# Mutations in a minibinder against a CHRD domain-containing protein

The target was a CHRD domain-containing protein from a Chitinophagaceae bacterium.

Target sequence: MSSRLFTPFNIFKSGVIRVLAFASISLSMATGCSKDDQLTLRNEEFPITAVAGSGVSGTVFIAENLDSTFTITVKLNSTVKDTVHIMNIYNSGQSGNADISVKLVDIIGTGSAAIGETKNITQIIQNTGNYESVNYDEVLRNSKTLKVFYSKNQPDSLIAMATVGR

Starting binder sequence: QQQYNYGDGVSIYYIQFKQTLVRILKKLLKKNPKKAKKMHKEIMKEFKKMSEKEQKEMLKEAQRIFQALNQ

Predicted structure:
């Protein structure tokens, strides 16, 4: 049965609902100690706000992977058609090329929404310029700034930004 | 490193749901990895049909279930 009045809650799709419901019932019949990792994979979302009336906003999603790497997924709610938007995360209080902490995948604008996924990140660049191996906790430990620029050829044309981290 | 059209059934929640589901099925079907792989494929197919809002709720539910399986 699907909710005909609440389309976003199409929760009765048999495949996903049956597996998740089965798992919930199985919890009451727990059979012993688990040998697996006891922590869930973590994630955080941060809003990306338009700068200078660009109309480009979105969401950045930082997600822990099974192997302790992390993935950063950027959704831009609108993009400039046929324009390569450059995105990076910068160390707090800095804004030049030397301040890039994480290089993110470029988004080629379509005129509408687009998603760029930077997968399996293992390293960041610290303020000292040194690469350091990182995990999910390290990338969020200090506040950083995600910046979206209009294009590679106009790297000073900031069109959207987010504050990411704790 | 990839870019997606927003309407392709991939959302910002896709990767972590996929990984969380692997962990759930591994615990529930540890003696039947062939069935676990088949179920994983089928559930991901249905997940991609959901809206982004529905996908977010499914990720939250999957994480709750996995956390409870580890108690």
């Amino acid at each position: 049965m699907s909710s005909r009045l609440f389309t976003p809650f199409n929760i009765f799709k048999s495949g996903v609902i049956r597996v998740l419901a089965f798992a919930s019932i199985s919890l009451s019949m727990a059979t012993g100690c688990s040998k697996d990792d006891q922590l869930t994979l973590r994630n955080e979302e941060f809003p990306i706000t338009a700068v200078a009336g660009s109309g480009v906003s979105g969401t950045v999603f930082i997600a822990e992977n099974l192997d302790s790497t992390f993935t950063i997924t950027v959704k831009l709610n609108s993009t400039v058609k046929d324009t390569v938007h450059i995105m990076n995360i910068y160390n707090s209080g800095q804004s030049g090329n030397a301040d890039i902490s994480v290089k993110l995948v470029d988004i080629i604008g379509t005129g509408s929404a687009a998603i760029g996924e930077t997968k399996n990140i293992t390293q960041i660049i610290q303020n000292t310029g040194n690469y350091e191996s990182v995990n999910y906790d390290e990338v969020l430990r200090n506040s950083k700034t995600l910046k979206v620029f209009y294009s590679k050829n106009q790297p000073d044309s900031l069109i959207a930004m987010a504050t990411v981290g704790r | 490193q990839q870019q997606y059209n927003y309407g392709d059934g991939v959302s910002i929640y896709y990767i972590q749901f996929k990984q969380t589901l692997v962990r759930i099925l591994k615990k529930l079907l540890k003696k039947n990895p062939k069935k676990a792989k088949k179920m994983h494929k089928e559930i991901m197919k249905e997940f991609k049909k959901m809206s982004e809002k529905e996908q977010k709720e499914m990720l939250k539910e999957a994480q709750r279930i996995f956390q409870a399986l580890n108690q």

All structures and binding outcomes here were predicted by computation, and none rests on an experimental measurement.

## Arginine in place of Lys49 and isoleucine in place of Leu59

When both mutations were applied to the starting binder, predicted binding fell sharply. Lys49, in the binder's second helix, had made no steady target contact, and Leu59, in the third, had only grazed target Asn43 and Phe61. The variant could not be placed reliably on the target, and these sparse contacts did not explain why.

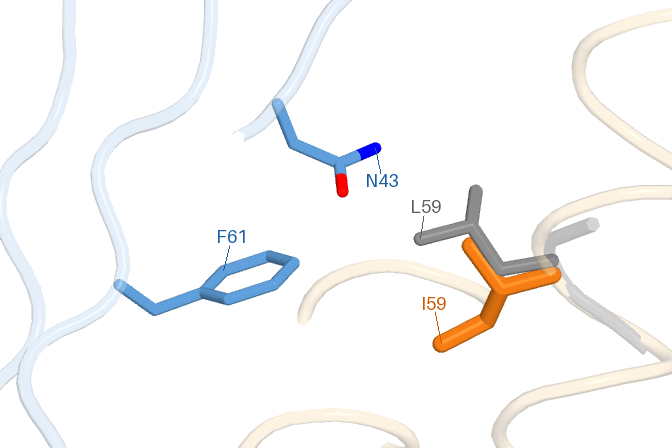
Isoleucine in place of Leu59 near target Asn43 and Phe61, with the old side chain gray, the new one orange and target residues blue. Throughout, dashed lines are the polar contacts of just the one model drawn; only those that persist from model to model count as bonds in the text.

## Aspartate in place of Ile15

This design was a predicted improvement on its parent, the starting binder. Ile15, in the first helix, had rested against target Glu117. Aspartate formed a salt bridge with target Lys119, which probably outweighed having the like charge of Glu117 nearby. Binder Phe66 also gained contact with target Leu39. The design became the parent.

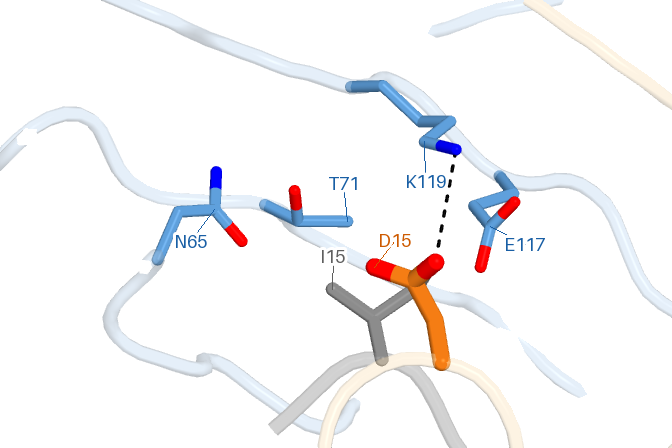
Aspartate in place of Ile15, with target Asn65, Thr71, Glu117 and Lys119.

## Arginine in place of Ile12

Predicted affinity was reduced after this mutation. Ile12, in the loop before the first helix, had covered target strand residues Thr59, Phe61 and Thr73. Arginine kept only Phe61 and formed a salt bridge with target Glu45, while binder Lys56 lost its own bridge to Glu45. The design apparently gave up nonpolar packing merely to exchange one ion pair for another.

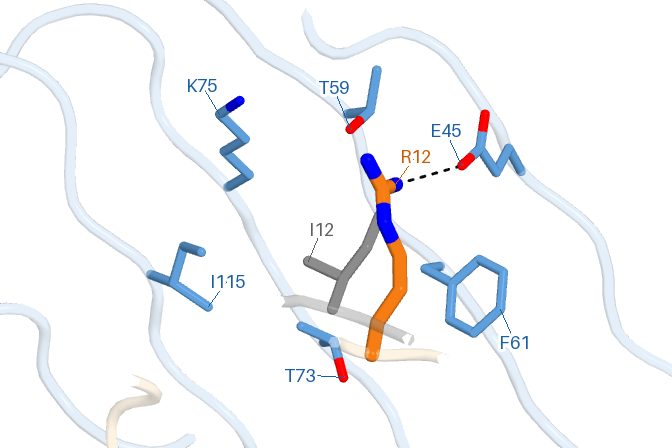
Arginine in place of Ile12, with target Glu45, Thr59, Phe61 and Thr73.

## Methionine in place of Tyr4 and aspartate in place of Arg23

With these mutations, modelled binding dropped steeply, and no dependable pose emerged. Tyr4, in the binder's strand, had paired its backbone with target Ile115, lain against Ile115 and Glu117, and hydrogen-bonded to Glu117. Arg23, in the first helix, had leaned on target Leu66. Aspartate there may have been repelled by nearby target Asp36 and Asp37, but neither mutation was tested alone.

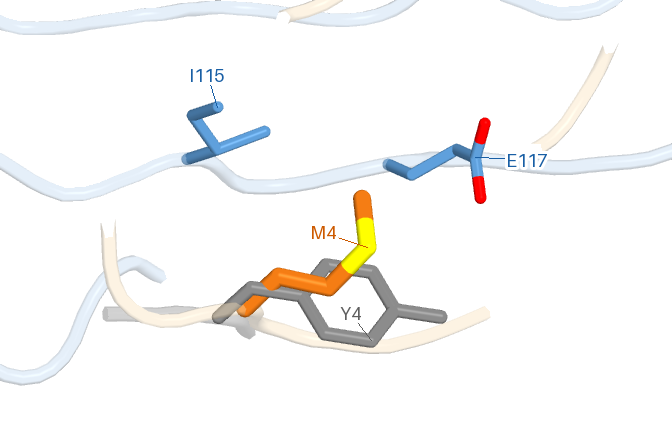
Methionine in place of Tyr4, with target Ile115 and Glu117.

## Asparagine in place of Glu52

The prediction for this design was a regression from the parent. Glu52, in the third helix, had formed a salt bridge with target Lys75, which the shorter, neutral asparagine scarcely reached. Binder Leu69 also lost contact with target Leu27. The missing charge pair was the likeliest cause.

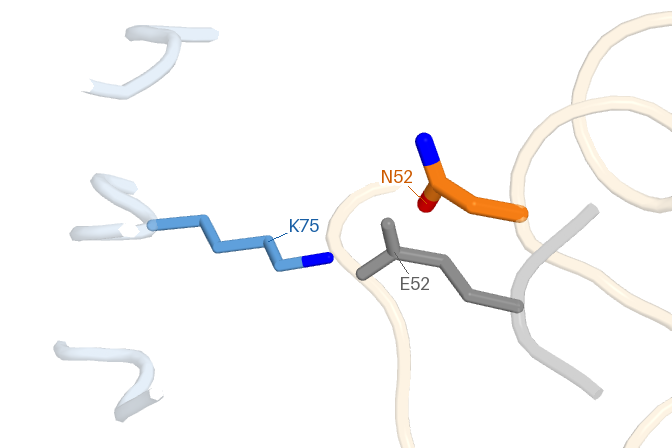
Asparagine in place of Glu52, with target Lys75.

## Methionine in place of Tyr13 and alanine in place of Gln16

Computed affinity was greatly reduced after these first-helix mutations, and the binder's placement became uncertain. Tyr13 had hydrogen-bonded to target Glu45 and lain against Glu45 and Phe61. Gln16 had contacted target Leu41 and hydrogen-bonded to Asn43 and the backbone of Arg42 and Glu64. Neither new side chain could supply those bonds, which plausibly explained the loss, although the share of each was unknown.

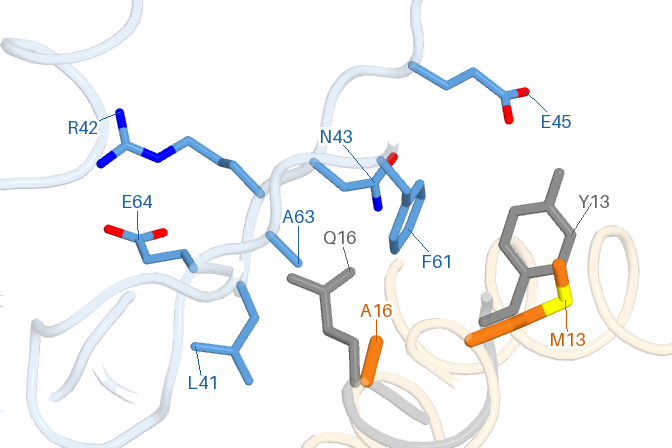
Alanine in place of Gln16 and methionine in place of Tyr13, laid onto the parent's pose, with target Leu41, Arg42, Asn43, Glu45, Phe61 and Glu64.

## Arginine in place of Glu46

When this mutation was applied, predicted binding stayed about level. Glu46, in the second helix, had lacked a steady target partner. Arginine settled against target Phe12, and binder Glu52 added packing with target Lys75. Neither contact brought a clear benefit, and the parent was retained.

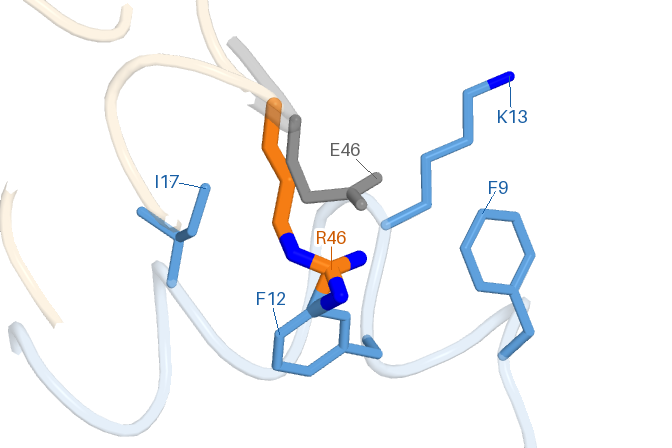
Arginine in place of Glu46, with target Phe9, Phe12, Lys13 and Ile17.

## Threonine in place of Tyr4

This design showed essentially no predicted change from the parent. Threonine kept none of the tyrosine's steady contacts with target Ile115 and Glu117, but the pose shifted and binder Ile12 picked up Ile115, perhaps in compensation. Tyrosine thus appeared dispensable, casting suspicion on Asp23 in the earlier double mutant without proving it responsible. Threonine was not carried forward.

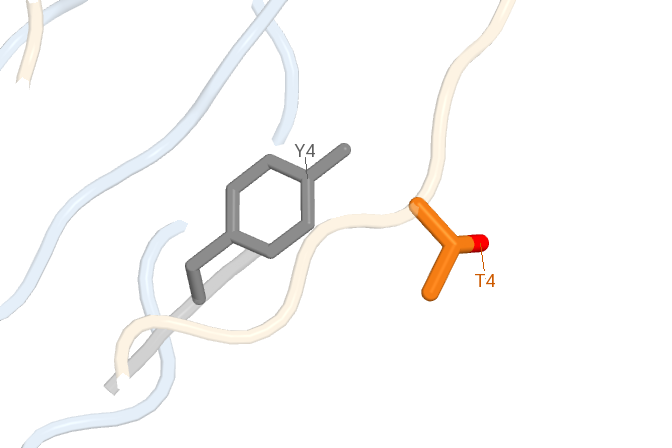
Threonine in place of Tyr4, with the old binder laid onto the new pose and no target residue close enough to draw.

## Leucine in place of Ile43

Predicted affinity improved after this mutation in the second helix. In the parent, Ile43 had contacted target Val16, whereas leucine spanned Gly15, Val16 and Val19 on the same target helix. Binder Phe17 and Met50 gained contact with Val16, and binder Glu61 with target Leu20, although binder Phe66 lost target Leu39. Branching farther from the backbone probably let leucine fit this nonpolar surface better. The design became the parent.

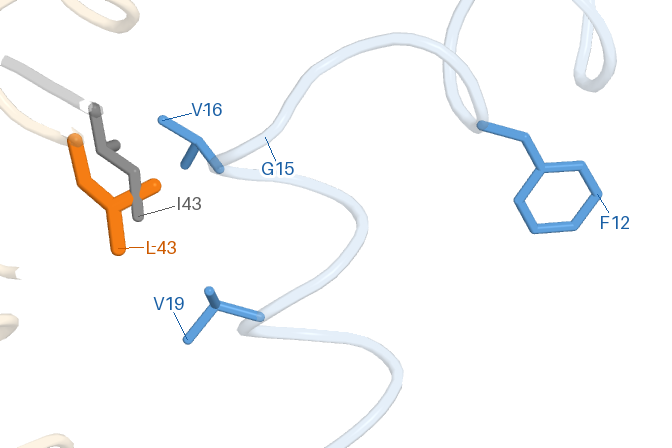
Leucine in place of Ile43, with target Phe12, Gly15, Val16 and Val19.

## Glutamine in place of Asn70

With this mutation, modelled binding remained roughly flat. Asn70, at the end of the third helix, had skimmed the target loop from Ser34 to Leu39. The longer glutamine hydrogen-bonded to the backbone of target Asp37, and binder Leu28 gained target Phe22. A bond at the interface's edge may have offered little over bonding to water, and the mutation was not kept.

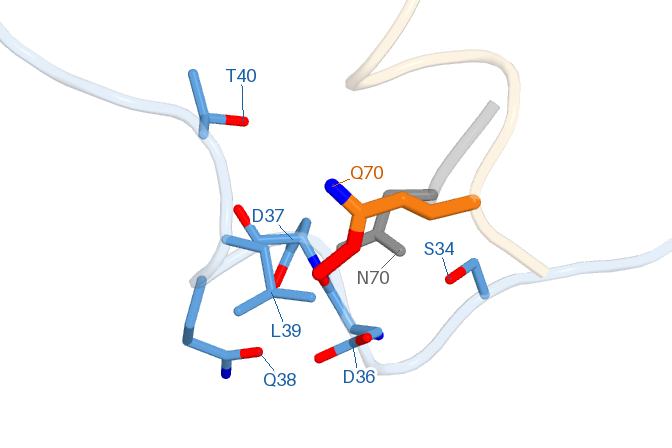
Glutamine in place of Asn70, with target Ser34 and Asp36 through Thr40.

## Glycine in place of Val10 and glutamine in place of Glu57

This pair was a predicted step back from the parent. Val10, in the binder's loop, had brushed target Ile115, and glycine made no steady contact. Position 57, in the third helix, had no steady partner before or after. Elsewhere, binder Arg23 lost a salt bridge with target Asp37, while binder Leu28 and Glu46 gained contacts. These mixed changes gave no clear explanation.

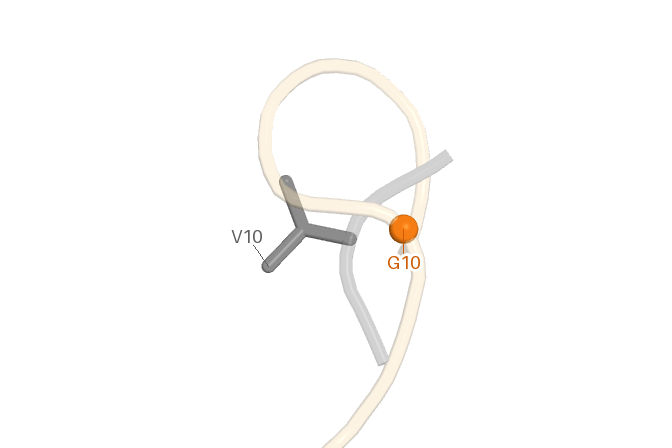
Glycine in place of Val10, with no target residue close enough to draw.

## Tryptophan in place of Val10

Computed affinity was about unchanged after this mutation. Despite its large ring, tryptophan touched target Ile115 only lightly, as valine had. The added bulk apparently found no surface to bury, and the parent was retained.

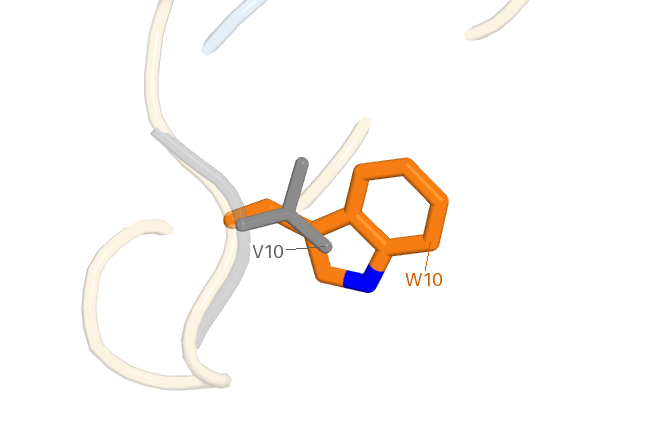
Tryptophan in place of Val10, with no target residue close enough to draw.

## Isoleucine in place of Glu54

When this mutation was applied, predicted binding went down substantially, leaving no trustworthy pose. Glu54, early in the third helix, had made no steady target contact in the parent, so the contacts did not account for the result. Glutamate often stabilizes the start of a helix, and isoleucine may have disturbed the binder's own structure.

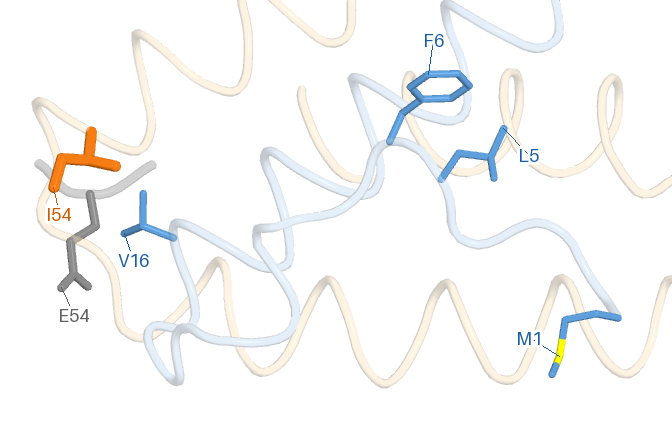
Isoleucine in place of Glu54, with target Met1, Leu5, Phe6 and Val16.

## Methionine in place of Asp15 and arginine in place of Asn70

This design was a large predicted regression, with no well-defined position on the target. Methionine removed the charge that had paired Asp15 with target Lys119, while arginine replaced a residue only loosely touching the target's Ser34–Leu39 loop. The lost bridge may have contributed, but the starting binder had docked without it, so arginine could not be ruled out.

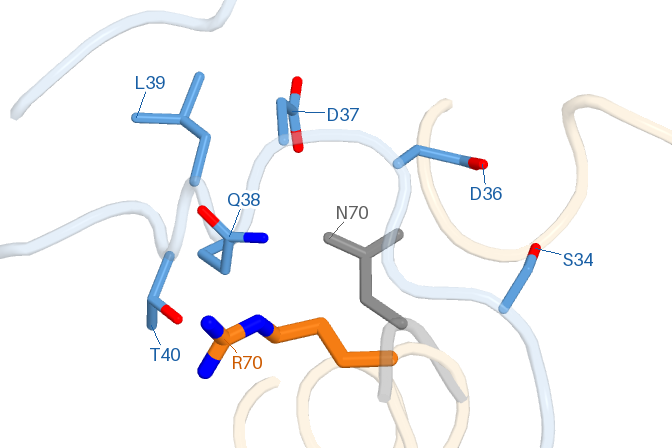
Arginine in place of Asn70, laid onto the parent's pose, with target Ser34 and Asp36 through Thr40.

## Tyrosine in place of Gln1 and serine in place of Glu52

Predicted affinity was much reduced after these mutations. Gln1, at the binder's N-terminus, had rested against target Val105 and Thr118 and hydrogen-bonded to the backbone of Lys119. Tyrosine only grazed Thr118 and Lys119. Ser52 lost the salt bridge to target Lys75, as Asn52 had. Both sites surrendered contacts, and their effects could not be separated.

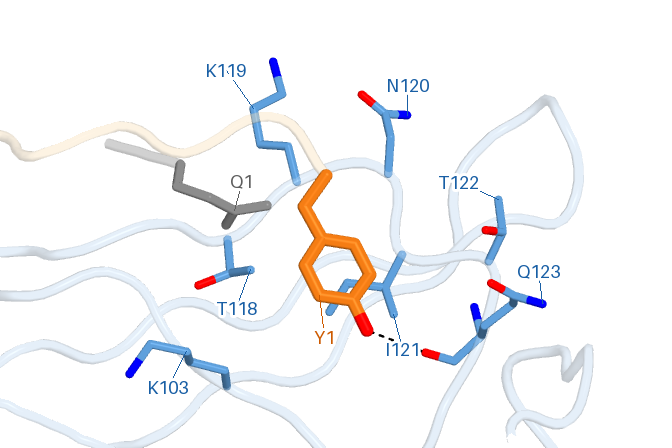
Tyrosine in place of Gln1, with the old binder laid onto the new pose, near target Lys103, Thr118 and Lys119.

## Glutamate in place of Phe47

With this mutation, modelled binding fell markedly. Phe47, in the second helix, had made only slight contact with target Val16, and glutamate made no steady contact. Binder Met50, Met58 and Glu61 lost target Val16, Ile17 and Leu20, respectively, while binder Leu21, Leu25 and Leu28 gained contacts farther along, at target Val19 and Ser26. This suggested that the phenylalanine supported the surrounding nonpolar packing in a way a charged residue could not.

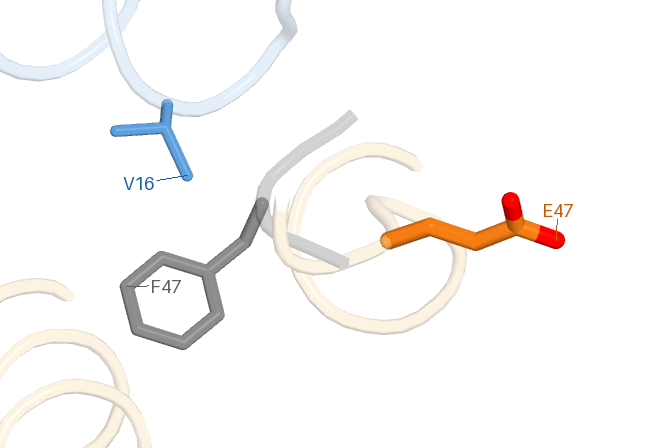
Glutamate in place of Phe47, with target Val16.

## Glycine in place of Ser11 and lysine in place of Arg23

This pair was a predicted improvement on the parent. Loop position 11 brushed target Ile115 before and after. Lys23 kept the arginine's contact with target Leu66 but lost its salt bridge with Asp37. No new contact explained the gain. Glycine may have relaxed the loop, but neither mutation was isolated. Both were carried into the new parent.

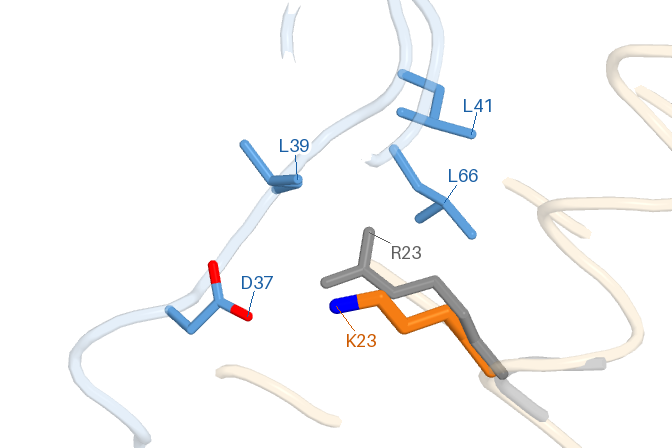
Lysine in place of Arg23, with target Asp37, Leu39, Leu41 and Leu66.

## Lysine in place of Glu46

Computed affinity was reduced after this mutation. In this parent, Glu46 hydrogen-bonded to the backbone of target Val16, whereas lysine found no steady partner. Binder Ile12 also lost target Thr59, although binder Tyr4, Tyr6 and Tyr13 gained contacts. The lost hydrogen bond probably mattered more than the positive charge itself, since arginine had been tolerated in an earlier parent lacking that bond.

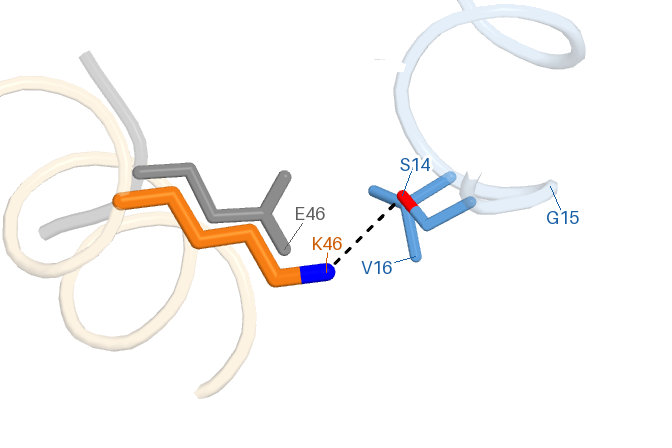
Lysine in place of Glu46, with target Ser14, Gly15 and Val16.

## The best design and what the predictions favored

The best design carried glycine in place of Ser11, aspartate in place of Ile15, lysine in place of Arg23 and leucine in place of Ile43. It was predicted to bind far better than the starting binder, with a confidently modelled interface.

Final binder sequence: QQQYNYGDGVGIYYDQFKQTLVKILKKLLKKNPKKAKKMHKELMKEFKKMSEKEQKEMLKEAQRIFQALNQ

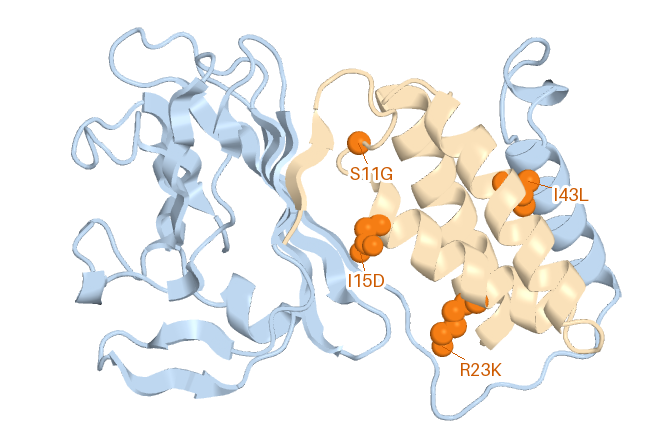
The final complex, with the target pale blue, the binder pale orange and side chains differing from the start as orange spheres.

Along the target's strands, the favored design paired the backbone of binder Gln2, Tyr4 and Tyr6 with target Glu117, Ile115 and Ala113, although threonine was tolerated at position 4. Nonpolar Ile12 covered target Thr59, Phe61 and Thr73. Binder Tyr13, Gln16 and Gln19 supplied hydrogen bonds to target Glu45, Asn43 and Asn65, respectively. The predictions favored acidic residues at binder positions 15 and 52, facing target Lys119 and Lys75, and binder Lys56 paired with target Glu45.

Against the target's helical surface from Val16 to Leu27, the predictions favored nonpolar side chains, notably binder Leu43, accompanied by Leu28, Met50, Met58, Ile65 and Leu69. Phe47 appeared to support this patch, and binder Glu46 bonded to the target backbone at its edge.

The predictions argued against arginine at binder position 12, lysine at 46, glutamate at 47, loss of the charge at 52 and isoleucine at 54. Replacing Tyr13 and Gln16 together was also strongly disfavored, while tryptophan at 10 and glutamine at 70 added nothing clear. Having few target contacts did not make a position safe to mutate.